## The target

The target is a SAP domain-containing protein from the Dothideomycetes, a class of fungi, and the sequence used here may be only one domain of it. SAP domains are best known as small helical modules that bind DNA.

Target sequence: MAPTPSTTPSKTTNTTPKVPASSAASPGKEEIKDRLNRQENRTKAVNTNNIARVTNSQLTSADEKLQPLYSLKTNRPLDNFPPTAKNISRLSDIQLDAMLSGLEADRTGSKEQKVERLRMHLGLKPNPP

The binder is a 63-residue minibinder.

Starting binder sequence: QLGFESEEAFFYYEQLREIREQLKARGRPLSPSEVADAFLRAPFDNPDAAKYAKEAKKYLEAQ

A model of the two together, with the target as the first chain:
Amino acid sequence: MAPTPSTTPSKTTNTTPKVPASSAASPGKEEIKDRLNRQENRTKAVNTNNIARVTNSQLTSADEKLQPLYSLKTNRPLDNFPPTAKNISRLSDIQLDAMLSGLEADRTGSKEQKVERLRMHLGLKPNPP
Amino acid sequence: QLGFESEEAFFYYEQLREIREQLKARGRPLSPSEVADAFLRAPFDNPDAAKYAKEAKKYLEAQ
């Protein structure tokens, strides 16, 4: 496992900021501002998703409305977010890939593996066998 | 701000408070201890969160 996050590899974490420590090359003032803005947006989305994950972890029925997750790339709610846990299995492979991409999570593996990754990000327990 | 040791502790306090409010609105009120435990049991390991969540829990208890 080349990356070694402090958590599961399918989960978005605060392991590294994307912004370099210095601007010794020649990025302009606008490029530095854009990098800082993207880092701020990412941090906000991580915090929002931490809240949602813990809230969702306390739900007891697959029919309860999920707190939505936000894209780490845009700090906006994920498109086509499933309203309940019951709806997760109905996501297409394309929709799963887009959601995992917005969470900066691994998109490899079977559809079932992607669903379990998404459930982990949502704070849901693994599907029982 | 309630004299938090750091910005991180304040951020975790706000997160725990918001989680409590969301769950209270759903008919699931949690104590500060319960919400902190739920946060720390989330499906990813976050060792820095444990330190700050403990401080944030104290402030939730003091209200």
């Amino acid at each position: 496992m080349a990356p070694t996050p402090s958590t599961t590899p399918s989960k978005t974490t605060n392991t590294t900021p994307k912004v370099p420590a210095s601007s010794a090359a020649s990025p302009g003032k606008e490029e530095i501002k854009d990098r800082l803005n993207r880092q701020e947006n990412r941090t906000k989305a991580v915090n929002t998703n931490n809240i949602a994950r813990v809230t969702n972890s306390q739900l007891t029925s697959a029919d309860e409305k999920l707190q939505p997750l936000y894209s780490l790339k845009t700090n906006r709610p994920l498109d086509n977010f499933p309203p309940t846990a019951k709806n997760i299995s109905r996501l297409s492979d394309i929709q799963l890939d887009a959601m995992l991409s917005g969470l900066e999570a691994d998109r490899t593996g079977s559809k079932e593996q992607k669903v379990e990754r998404l459930r982990m990000h949502l704070g849901l327990k693994p599907n029982p066998p | 701000q309630l004299g938090f040791e750091s910005e991180e502790a304040f951020f975790y306090y706000e997160q725990l408070r918001e989680i409590r409010e969301q769950l209270k609105a759903r008919g699931r009120p949690l104590s500060p201890s319960e919400v902190a435990d739920a946060f720390l049991r989330a499906p990813f390991d976050n060792p820095d969160a444990a330190k700050y969540a403990k401080e944030a829990k104290k402030y939730l208890e003091a209200q």

Every structure and every outcome below is computed from modelled interfaces, not measured at the bench. Whether any of these designs really binds is unknown.

## The site

The binder sits on a mostly helical surface of the target. Its middle is greasy, with I51 and V54 side by side. Around them lie polar residues: N47 and N50 toward one end, T55 and Q58 toward the other. R53 and M120 form a further patch, and beyond Q58 a loop carries T60 and the acidic E64.

In the starting model, the binder's helix 1 lies along the I51 and V54 stretch, with Q15, E18, I19, Q22 and L23 facing the target. The loop after it brings R28 to T60 and E64, and L30 to Q58. Helix 2 and the loop that follows supply F39 against V54, and A42, P43 and F44 around R53. This starting design is the first baseline.

## F to S at position 44

F44 sits in the loop after helix 2, where its aromatic ring rests against the target's R53. The swap puts a small polar serine there.

For this variant, predicted affinity for the target stays level with the baseline, which is kept. S44 makes no lasting contact with the target, and two hydrogen bonds elsewhere also disappear, from binder Q15 to N47 and from binder Q22 to Q67. Since the prediction hardly moves, the ring's contact with R53 probably contributes little in this pose.

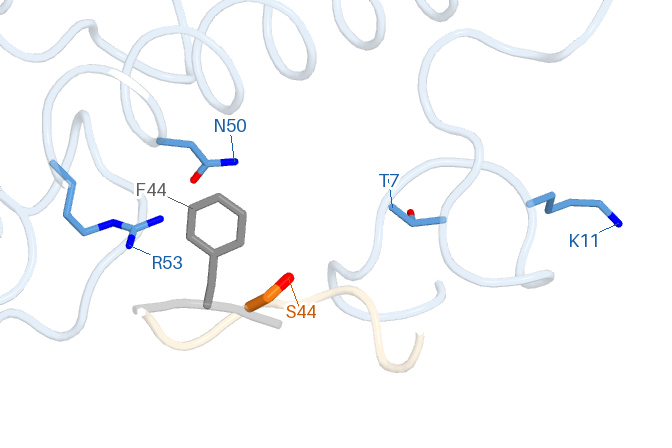
Close-up of F44S, with the old side chain in gray, the new one in orange and target residues T7, K11, N50 and R53 in blue. In every panel, a dashed line is a polar contact in that particular model; the text counts only contacts that most of the models share.

## Q to T at position 15

Q15 is on helix 1, over the middle of the site. It hydrogen-bonds to the target's N47 and lies against I51. Threonine is shorter but still polar and uncharged.

The swap appears to have no effect on predicted binding, and the baseline stays. The binder settles into a shifted pose in which T15 only grazes I51. The bond to N47 is gone, as is the one from binder Q22 to Q67. A small, uncharged side chain seems to be tolerated here, even with less contact.

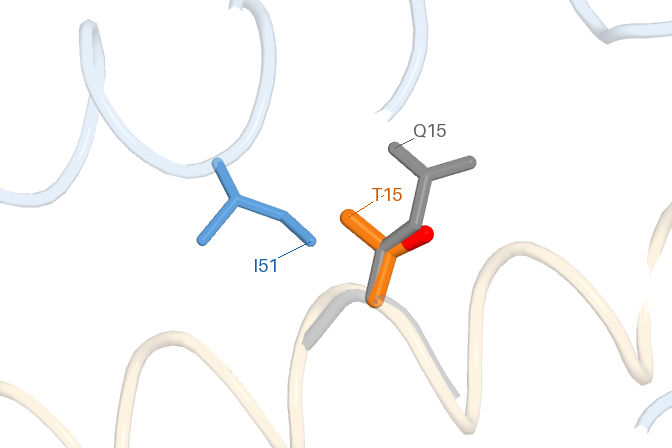
Close-up of Q15T, with the old binder laid onto the new pose and target residue I51 drawn.

## Q to L at position 15

The same residue is swapped again, still from the starting design. Leucine is close to glutamine in size but has no polar group, so it trades the hydrogen bond to N47 for a purely greasy surface.

This variant is annotated as affinity-lowering, by prediction and by a large margin. The baseline stays. The local contacts look good on paper: L15 lies against the target's N47, N50 and I51. But the pose shifts, and binder Q22 loses its hydrogen bonds to T55 and Q67 along with its contact on Q67. Losing the bond to N47 can't be the whole story, since threonine loses it too; the wider loss around Q22 may matter more.

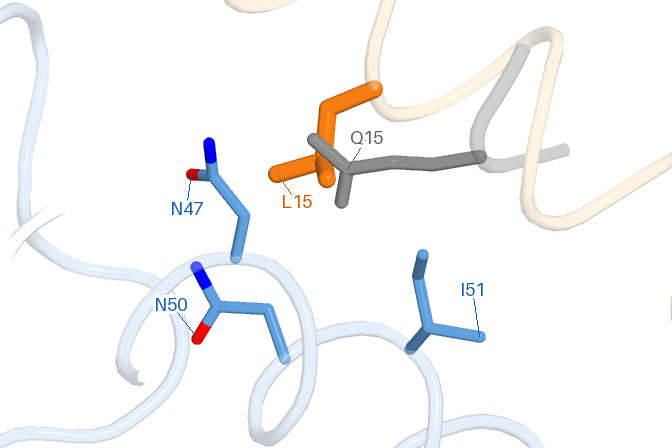
Close-up of Q15L, with target residues N47, N50 and I51 drawn.

## Q to R at position 15

Here the glutamine that touches N47 and I51 gives way to arginine, which is longer and positively charged.

Change: Q to R at position 15. Verdict: predicted to be strongly destabilizing for binding. The baseline stays. The model finds no trustworthy placement for the variant, so there are no new contacts to read. A likely reason is that a long, charged side chain is poorly suited to a spot beside greasy I51.

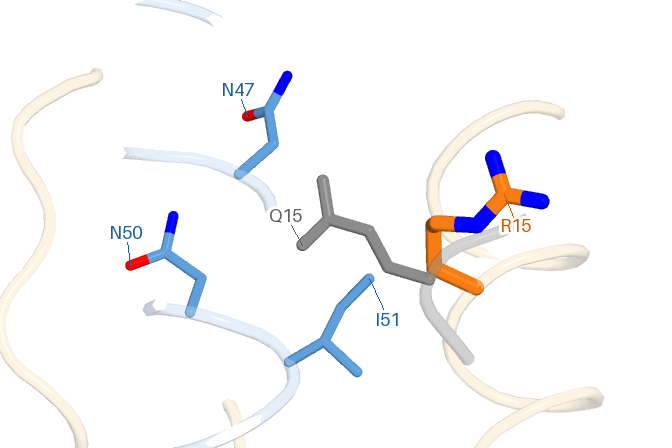
Close-up of Q15R, with target residues N47, N50 and I51 drawn.

## Q to K at position 15

Lysine makes a similar change at the same place: a long side chain with a positive charge, where glutamine had bonded to N47 and rested on I51.

All told, this variant is predicted to bind the target much more weakly, and the baseline is unchanged. Again no reliable pose comes out. The result matches that for arginine, which suggests that positive charge, length or both are unwelcome here.

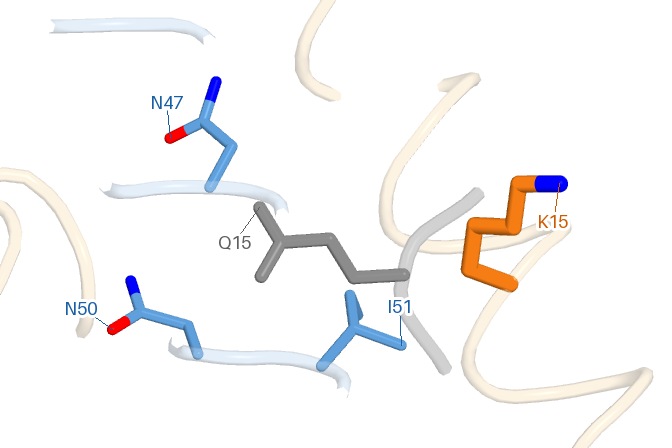
Close-up of Q15K, with target residues N47, N50 and I51 drawn.

## I to V at position 19, with F to L at position 44

Two swaps arrive together. I19, on helix 1, lies against the target's I51 and V54, and valine trims it slightly. F44, in the loop after helix 2, rests on R53, and leucine replaces its ring with a smaller greasy side chain.

With both swaps, this binder is predicted to grip the target better, and it becomes the new baseline. The pose shifts. V19 now only skims I51, V54 and T55, while L44 touches both R53 and H121. Binder Y12 comes into play, hydrogen-bonding to N47 and N50 and lying against N47. In exchange, Q15 loses its bond to N47, E18 its contact with I51, and Q22 its bond to T55. The engagement of Y12, whose side chain can both stack and hydrogen-bond, is a plausible source of the gain, but the two swaps can't be credited separately.

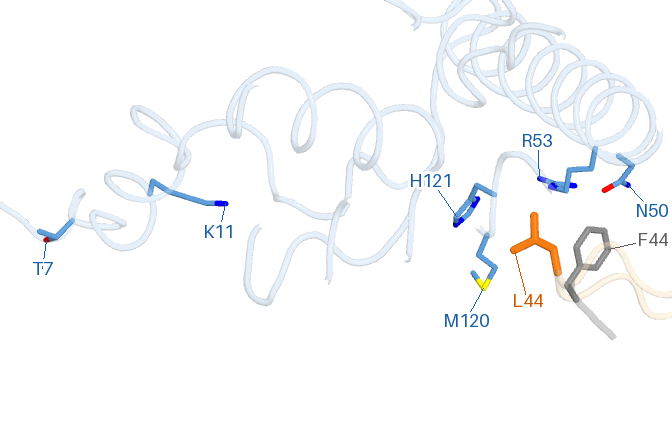
Close-up of F44L, with target residues T7, K11, N50, R53, M120 and H121 drawn.

## Q to I at position 22

Q22 lies further along helix 1. In the new baseline it has no lasting contact with the target. Isoleucine makes it greasy.

For this variant, predicted affinity relative to the baseline stays level, and the baseline is kept. I22 now rests against the target's Q67, and the pose shifts. Y12 gives up its hydrogen bonds to N47 and N50, and binder Q15 takes up bonds to the same two residues. One set of polar contacts replaces another, which may be why the prediction barely changes.

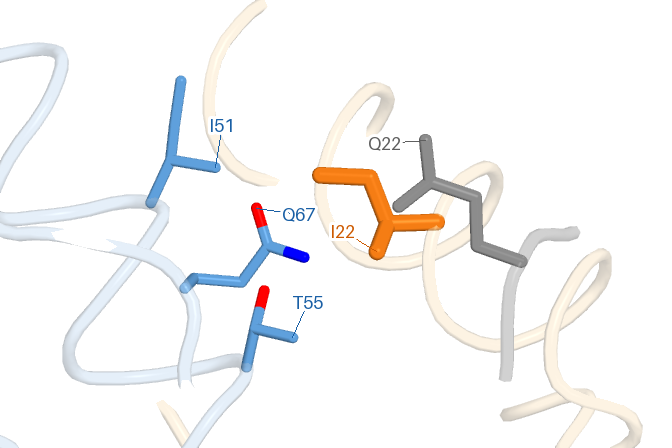
Close-up of Q22I, with target residues I51, T55 and Q67 drawn.

## L to F at position 30

L30 sits in the loop after helix 1, against the target's Q58. Phenylalanine is also greasy, but bulkier and aromatic.

The swap appears to impair predicted binding severely, so the baseline stays. The variant has no dependable pose. The extra bulk may simply not fit where leucine does, though without a pose that can't be checked.

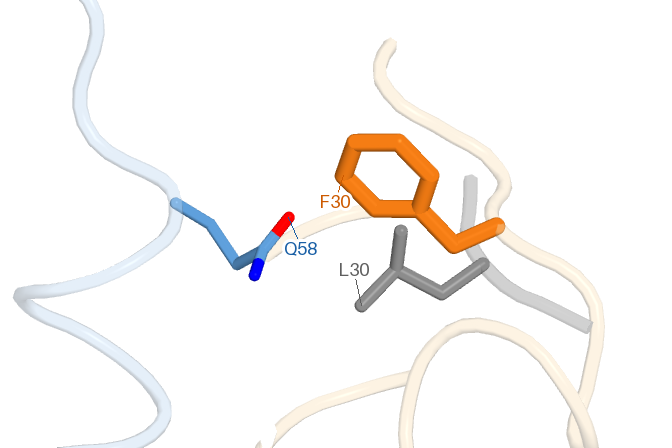
Close-up of L30F, with the variant laid onto the earlier design's pose and target residue Q58 drawn.

## V to E at position 19, with L to R at position 23

Both positions are on helix 1. V19 lightly touches the target's I51, V54 and T55, and L23 lies against Q58. The swaps turn two greasy residues into an acid and a base.

This variant is annotated as affinity-lowering, again a prediction and a large one. The baseline stays, and neither new residue has a reliable placement. A charge facing I51 and V54 would be a poor match, which makes the glutamate a natural suspect, but the pair was never separated.

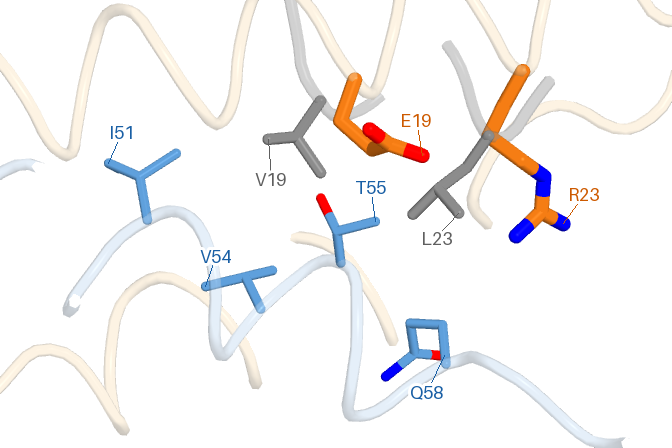
Close-up of V19E and L23R, with the variant laid onto the earlier design's pose and target residues I51, V54, T55 and Q58 drawn.

## E to N at position 8, with Y to L at position 12

These swaps sit near the start of helix 1. E8 only brushes the target's N47. Y12 hydrogen-bonds to N47 and N50 and lies against N47, N50 and I51. Asparagine removes a charge, and leucine removes both the ring and the hydroxyl.

Change: E to N at position 8 and Y to L at position 12. Verdict: predicted to be strongly destabilizing for binding. The baseline stays. N8 has no lasting contact and L12 merely grazes I51. Binder F11 leaves N47 and L16 leaves V54, while F39 picks up N50. Leucine can't replace tyrosine's hydrogen bonds, which probably accounts for part of the drop; the share due to position 8 is unknown.

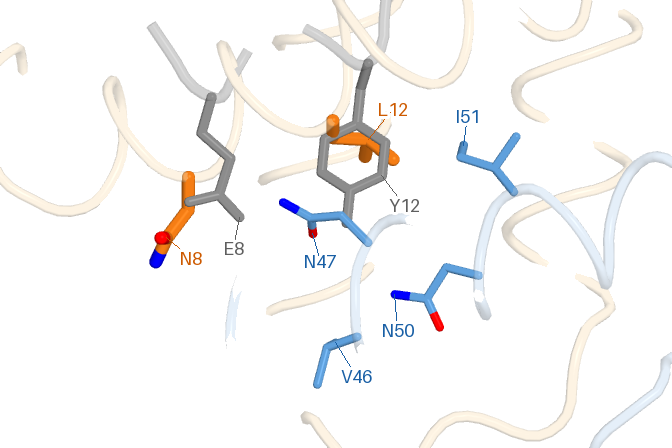
Close-up of Y12L and E8N, with target residues V46, N47, N50 and I51 drawn.

## R to L at position 28, with L to I at position 30

Both residues are in the loop after helix 1. The side chain of R28 hydrogen-bonds to T60 and to the backbone of Q58, and forms a salt bridge with the target's E64. L30 rests on Q58. One swap removes a charge, and the other only reshapes a greasy side chain.

All told, the double variant is predicted to bind the target much more weakly, and the baseline stays. L28 lies against L59 instead, and I30 keeps its contact with Q58. Y12 also loses its bond to N50, and L16 its contact with V54. Because position 30 holds its contact, the lost charge pairing with E64 is the likelier cause, though this variant alone doesn't prove it.

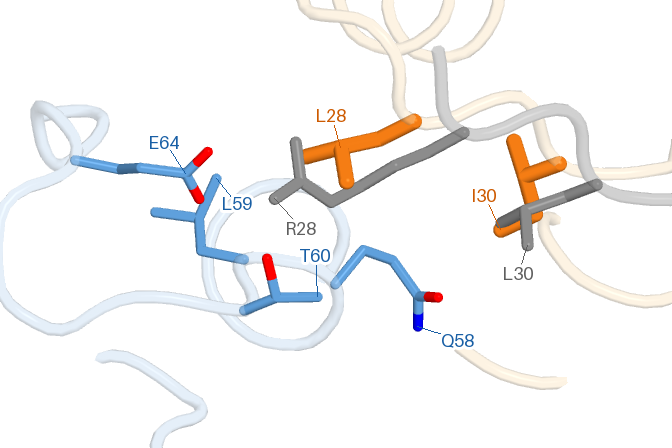
Close-up of R28L and L30I, with target residues Q58, L59, T60 and E64 drawn.

## R to Y at position 26, with P to F at position 43

R26, near the end of helix 1, lightly touches the target's L59, E64 and K65. P43, in the loop after helix 2, rests on M120. Both swaps bring in aromatic rings.

With this pair, the binder is predicted to grip the target far worse, and the baseline stays. Y26 has no lasting contact, while F43 moves onto N50. The backbones of binder A42 and L44 even gain hydrogen bonds, to R53 and N50. The contacts therefore don't explain the size of the drop, and neither swap can be singled out.

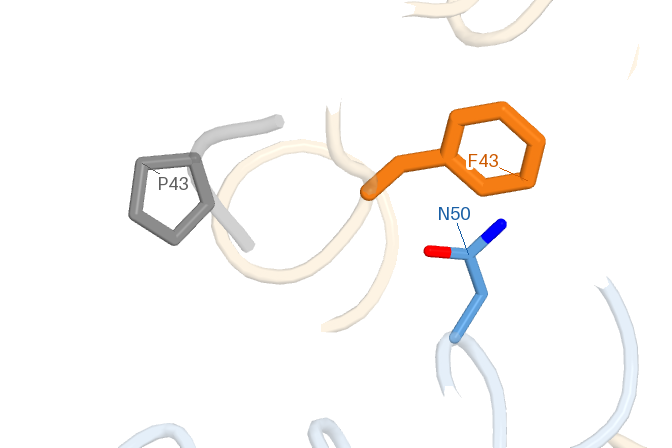
Close-up of P43F, with the old binder laid onto the new pose and target residue N50 drawn.

## R to A at position 28

R28 is now changed on its own. It bonds to T60 and the backbone of Q58 and pairs with E64; alanine can do none of this through its side chain.

For this variant, predicted affinity relative to the baseline falls sharply, and the baseline stays. No credible pose emerges. With nothing else changed, the simplest inference is that the positive charge opposite the target's E64 matters a great deal.

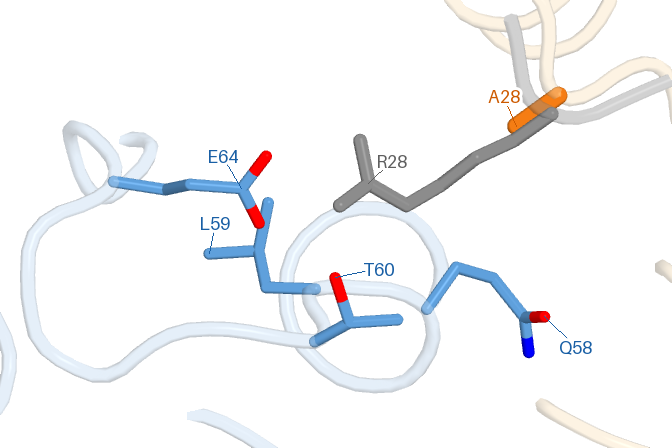
Close-up of R28A, with target residues Q58, L59, T60 and E64 drawn.

## L to M at position 16, with A to L at position 38

L16, on helix 1, lies against the target's I51 and V54. A38, on helix 2, lightly touches V54, S57 and Q58. Methionine is a more flexible greasy residue, and leucine is much larger than alanine.

The pair appears to impair predicted binding badly, so the baseline stays. Neither side chain can be placed with confidence. Added bulk at position 38 could crowd the interface, but the swap at position 16 may be just as much to blame.

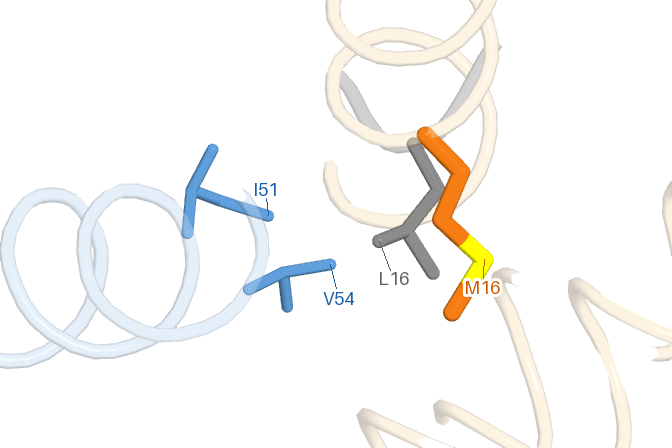
Close-up of L16M, with the variant laid onto the earlier design's pose and target residues I51 and V54 drawn.

## L to I at position 16, with L to Q at position 30

L16 again starts against I51 and V54, and L30 against Q58. Isoleucine keeps the greasy character but changes the shape, while glutamine turns position 30 polar.

This variant is annotated as affinity-lowering: a plain predicted loss, smaller than most of the drops so far. The baseline stays. I16 has no lasting contact and Q30 just brushes Q58. Binder E18 and V19 move onto I51, and V19 also onto V54, but Y12 loses its bonds to N47 and N50. Losing those polar contacts may explain much of the fall, whichever swap causes it.

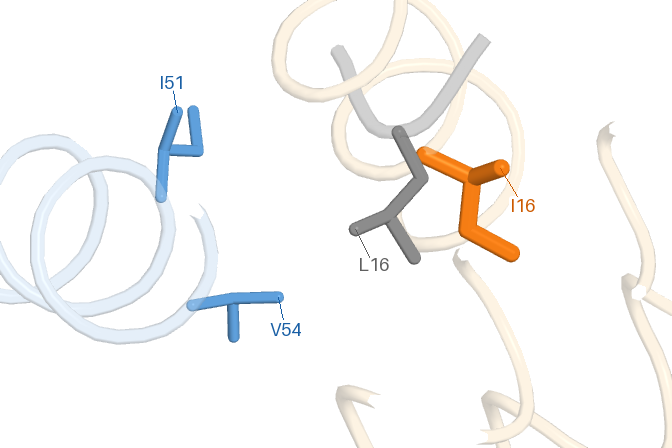
Close-up of L16I, with target residues I51 and V54 drawn.

## A to N at position 42

A42, at the end of helix 2, rests on the target's R53. Asparagine is somewhat larger and polar.

Change: A to N at position 42. Verdict: predicted to be stabilizing for binding, and the variant becomes the new baseline. N42 keeps R53, adds contact with M120, and its side chain hydrogen-bonds to the backbone of M120. The backbone of binder L44 also gains a bond to N50. A polar side chain that can hydrogen-bond where alanine can't is a reasonable explanation.

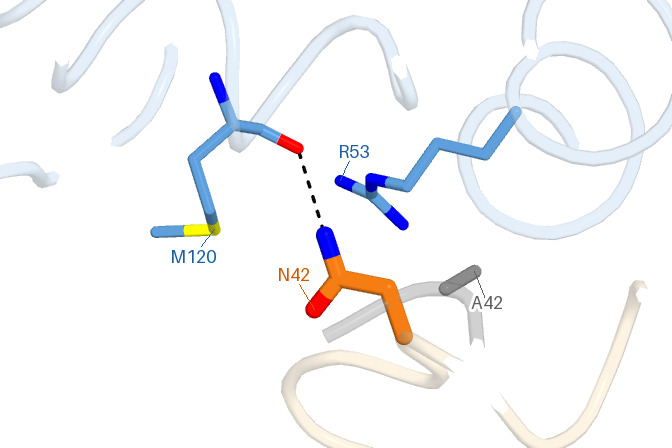
Close-up of A42N, with target residues R53 and M120 drawn.

## P to A at position 43

P43 comes right after N42 and, in this baseline, only just meets the target's N50. Alanine is smaller and less rigid.

All told, this variant is predicted to bind the target more strongly, and it becomes the new baseline. A43 touches N50 as faintly as proline did, and N42 loses its hydrogen bond to the backbone of M120. The contacts don't explain the gain. They also suggest that the M120 bond isn't essential.

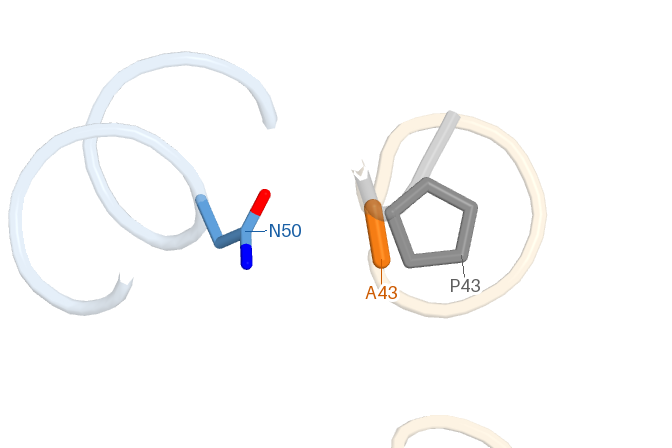
Close-up of P43A, with target residue N50 drawn.

## Y to T at position 12, with L to S at position 30

Y12 bonds to N47 and N50 and lies against both, as well as I51. L30 rests on Q58. Both are replaced by small polar residues.

With these swaps, the binder is predicted to grip the target far worse, and the baseline stays. Neither new residue keeps a lasting contact. E8 lets go of N47 and F11 of I51, while N42 gains a bond to S57. Threonine has a hydroxyl but no ring, so it probably can't cover the surface that tyrosine does; the loss at position 30 may add to the damage.

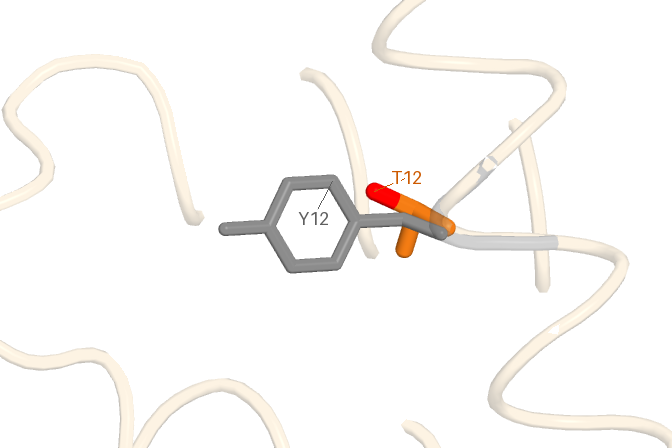
Close-up of Y12T, with the old binder laid onto the new pose and no target residue close enough to be drawn.

## L to A at position 23

L23, on helix 1, lies against the target's Q58. Alanine cuts the side chain back to a stub.

For this variant, predicted affinity relative to the baseline stays level, and the baseline is kept. A23 makes no lasting contact. Binder L30 also rests on Q58, which may be why this contact can be spared.

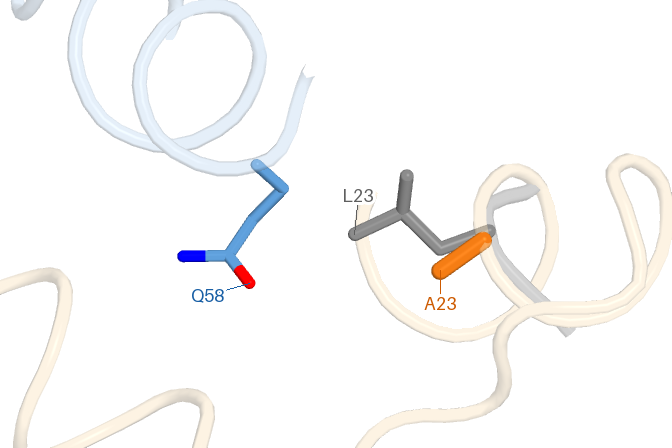
Close-up of L23A, with target residue Q58 drawn.

## The final design

The best design overall is the baseline set by P to A at position 43. It carries four swaps from the start: V19, N42, A43 and L44. It is predicted to bind far better than the starting design, and its modelled interface is confident.

Final binder sequence: QLGFESEEAFFYYEQLREVREQLKARGRPLSPSEVADAFLRNALDNPDAAKYAKEAKKYLEAQ

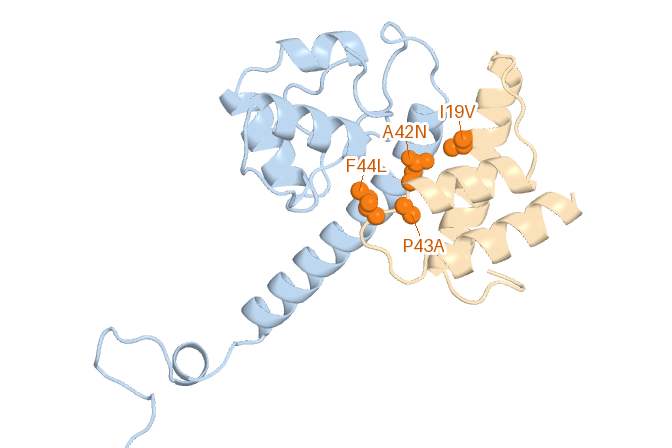
The whole final complex, with the target in pale blue, the binder in pale orange and the side chains that differ from the start as orange spheres.

## What this target wants from a binder

The predictions favor a binder that does three things: offers hydrogen bonds at N47 and N50, covers I51 and V54 with greasy side chains, and places a positive charge opposite E64.

The clearest single requirement is arginine at position 28. Alanine alone is predicted to be very costly, and leucine fares as badly alongside another swap. Tyrosine at position 12 looks nearly as important, since it reaches N47, N50 and I51 together. Both replacements there do much worse, but each came with a partner, so the case is strong rather than proven.

Helix 1 should stay greasy where it faces I51 and V54. Leucine at position 16 is the safe choice, though its replacements were only tried in pairs. Valine at position 19 belongs to a winning pair, while glutamate there belongs to a failing one. At position 15, tested only in the starting design, an uncharged polar residue is favored: glutamine and threonine come out level, while leucine, arginine and lysine are all predicted to be much worse.

Leucine is also the best choice seen at position 30. Phenylalanine alone is strongly disfavored, and the isoleucine, glutamine and serine variants all lose ground in company with other swaps.

Around R53, M120 and H121, modest side chains do well. Asparagine at position 42 and alanine at position 43 each help on their own, the second for reasons the contacts don't show. Leucine at position 44 came in with V19, so its own share is unknown. Positions 22 and 23 look forgiving: isoleucine at 22 and alanine at 23 change little, which leaves room for other needs.

The things to avoid are charge against the I51 and V54 surface, extra bulk at position 30, and any swap that gives up the pairing with E64. A new contact isn't proof of a gain, either: leucine at position 15 makes more local contacts than threonine and is still predicted to be far worse.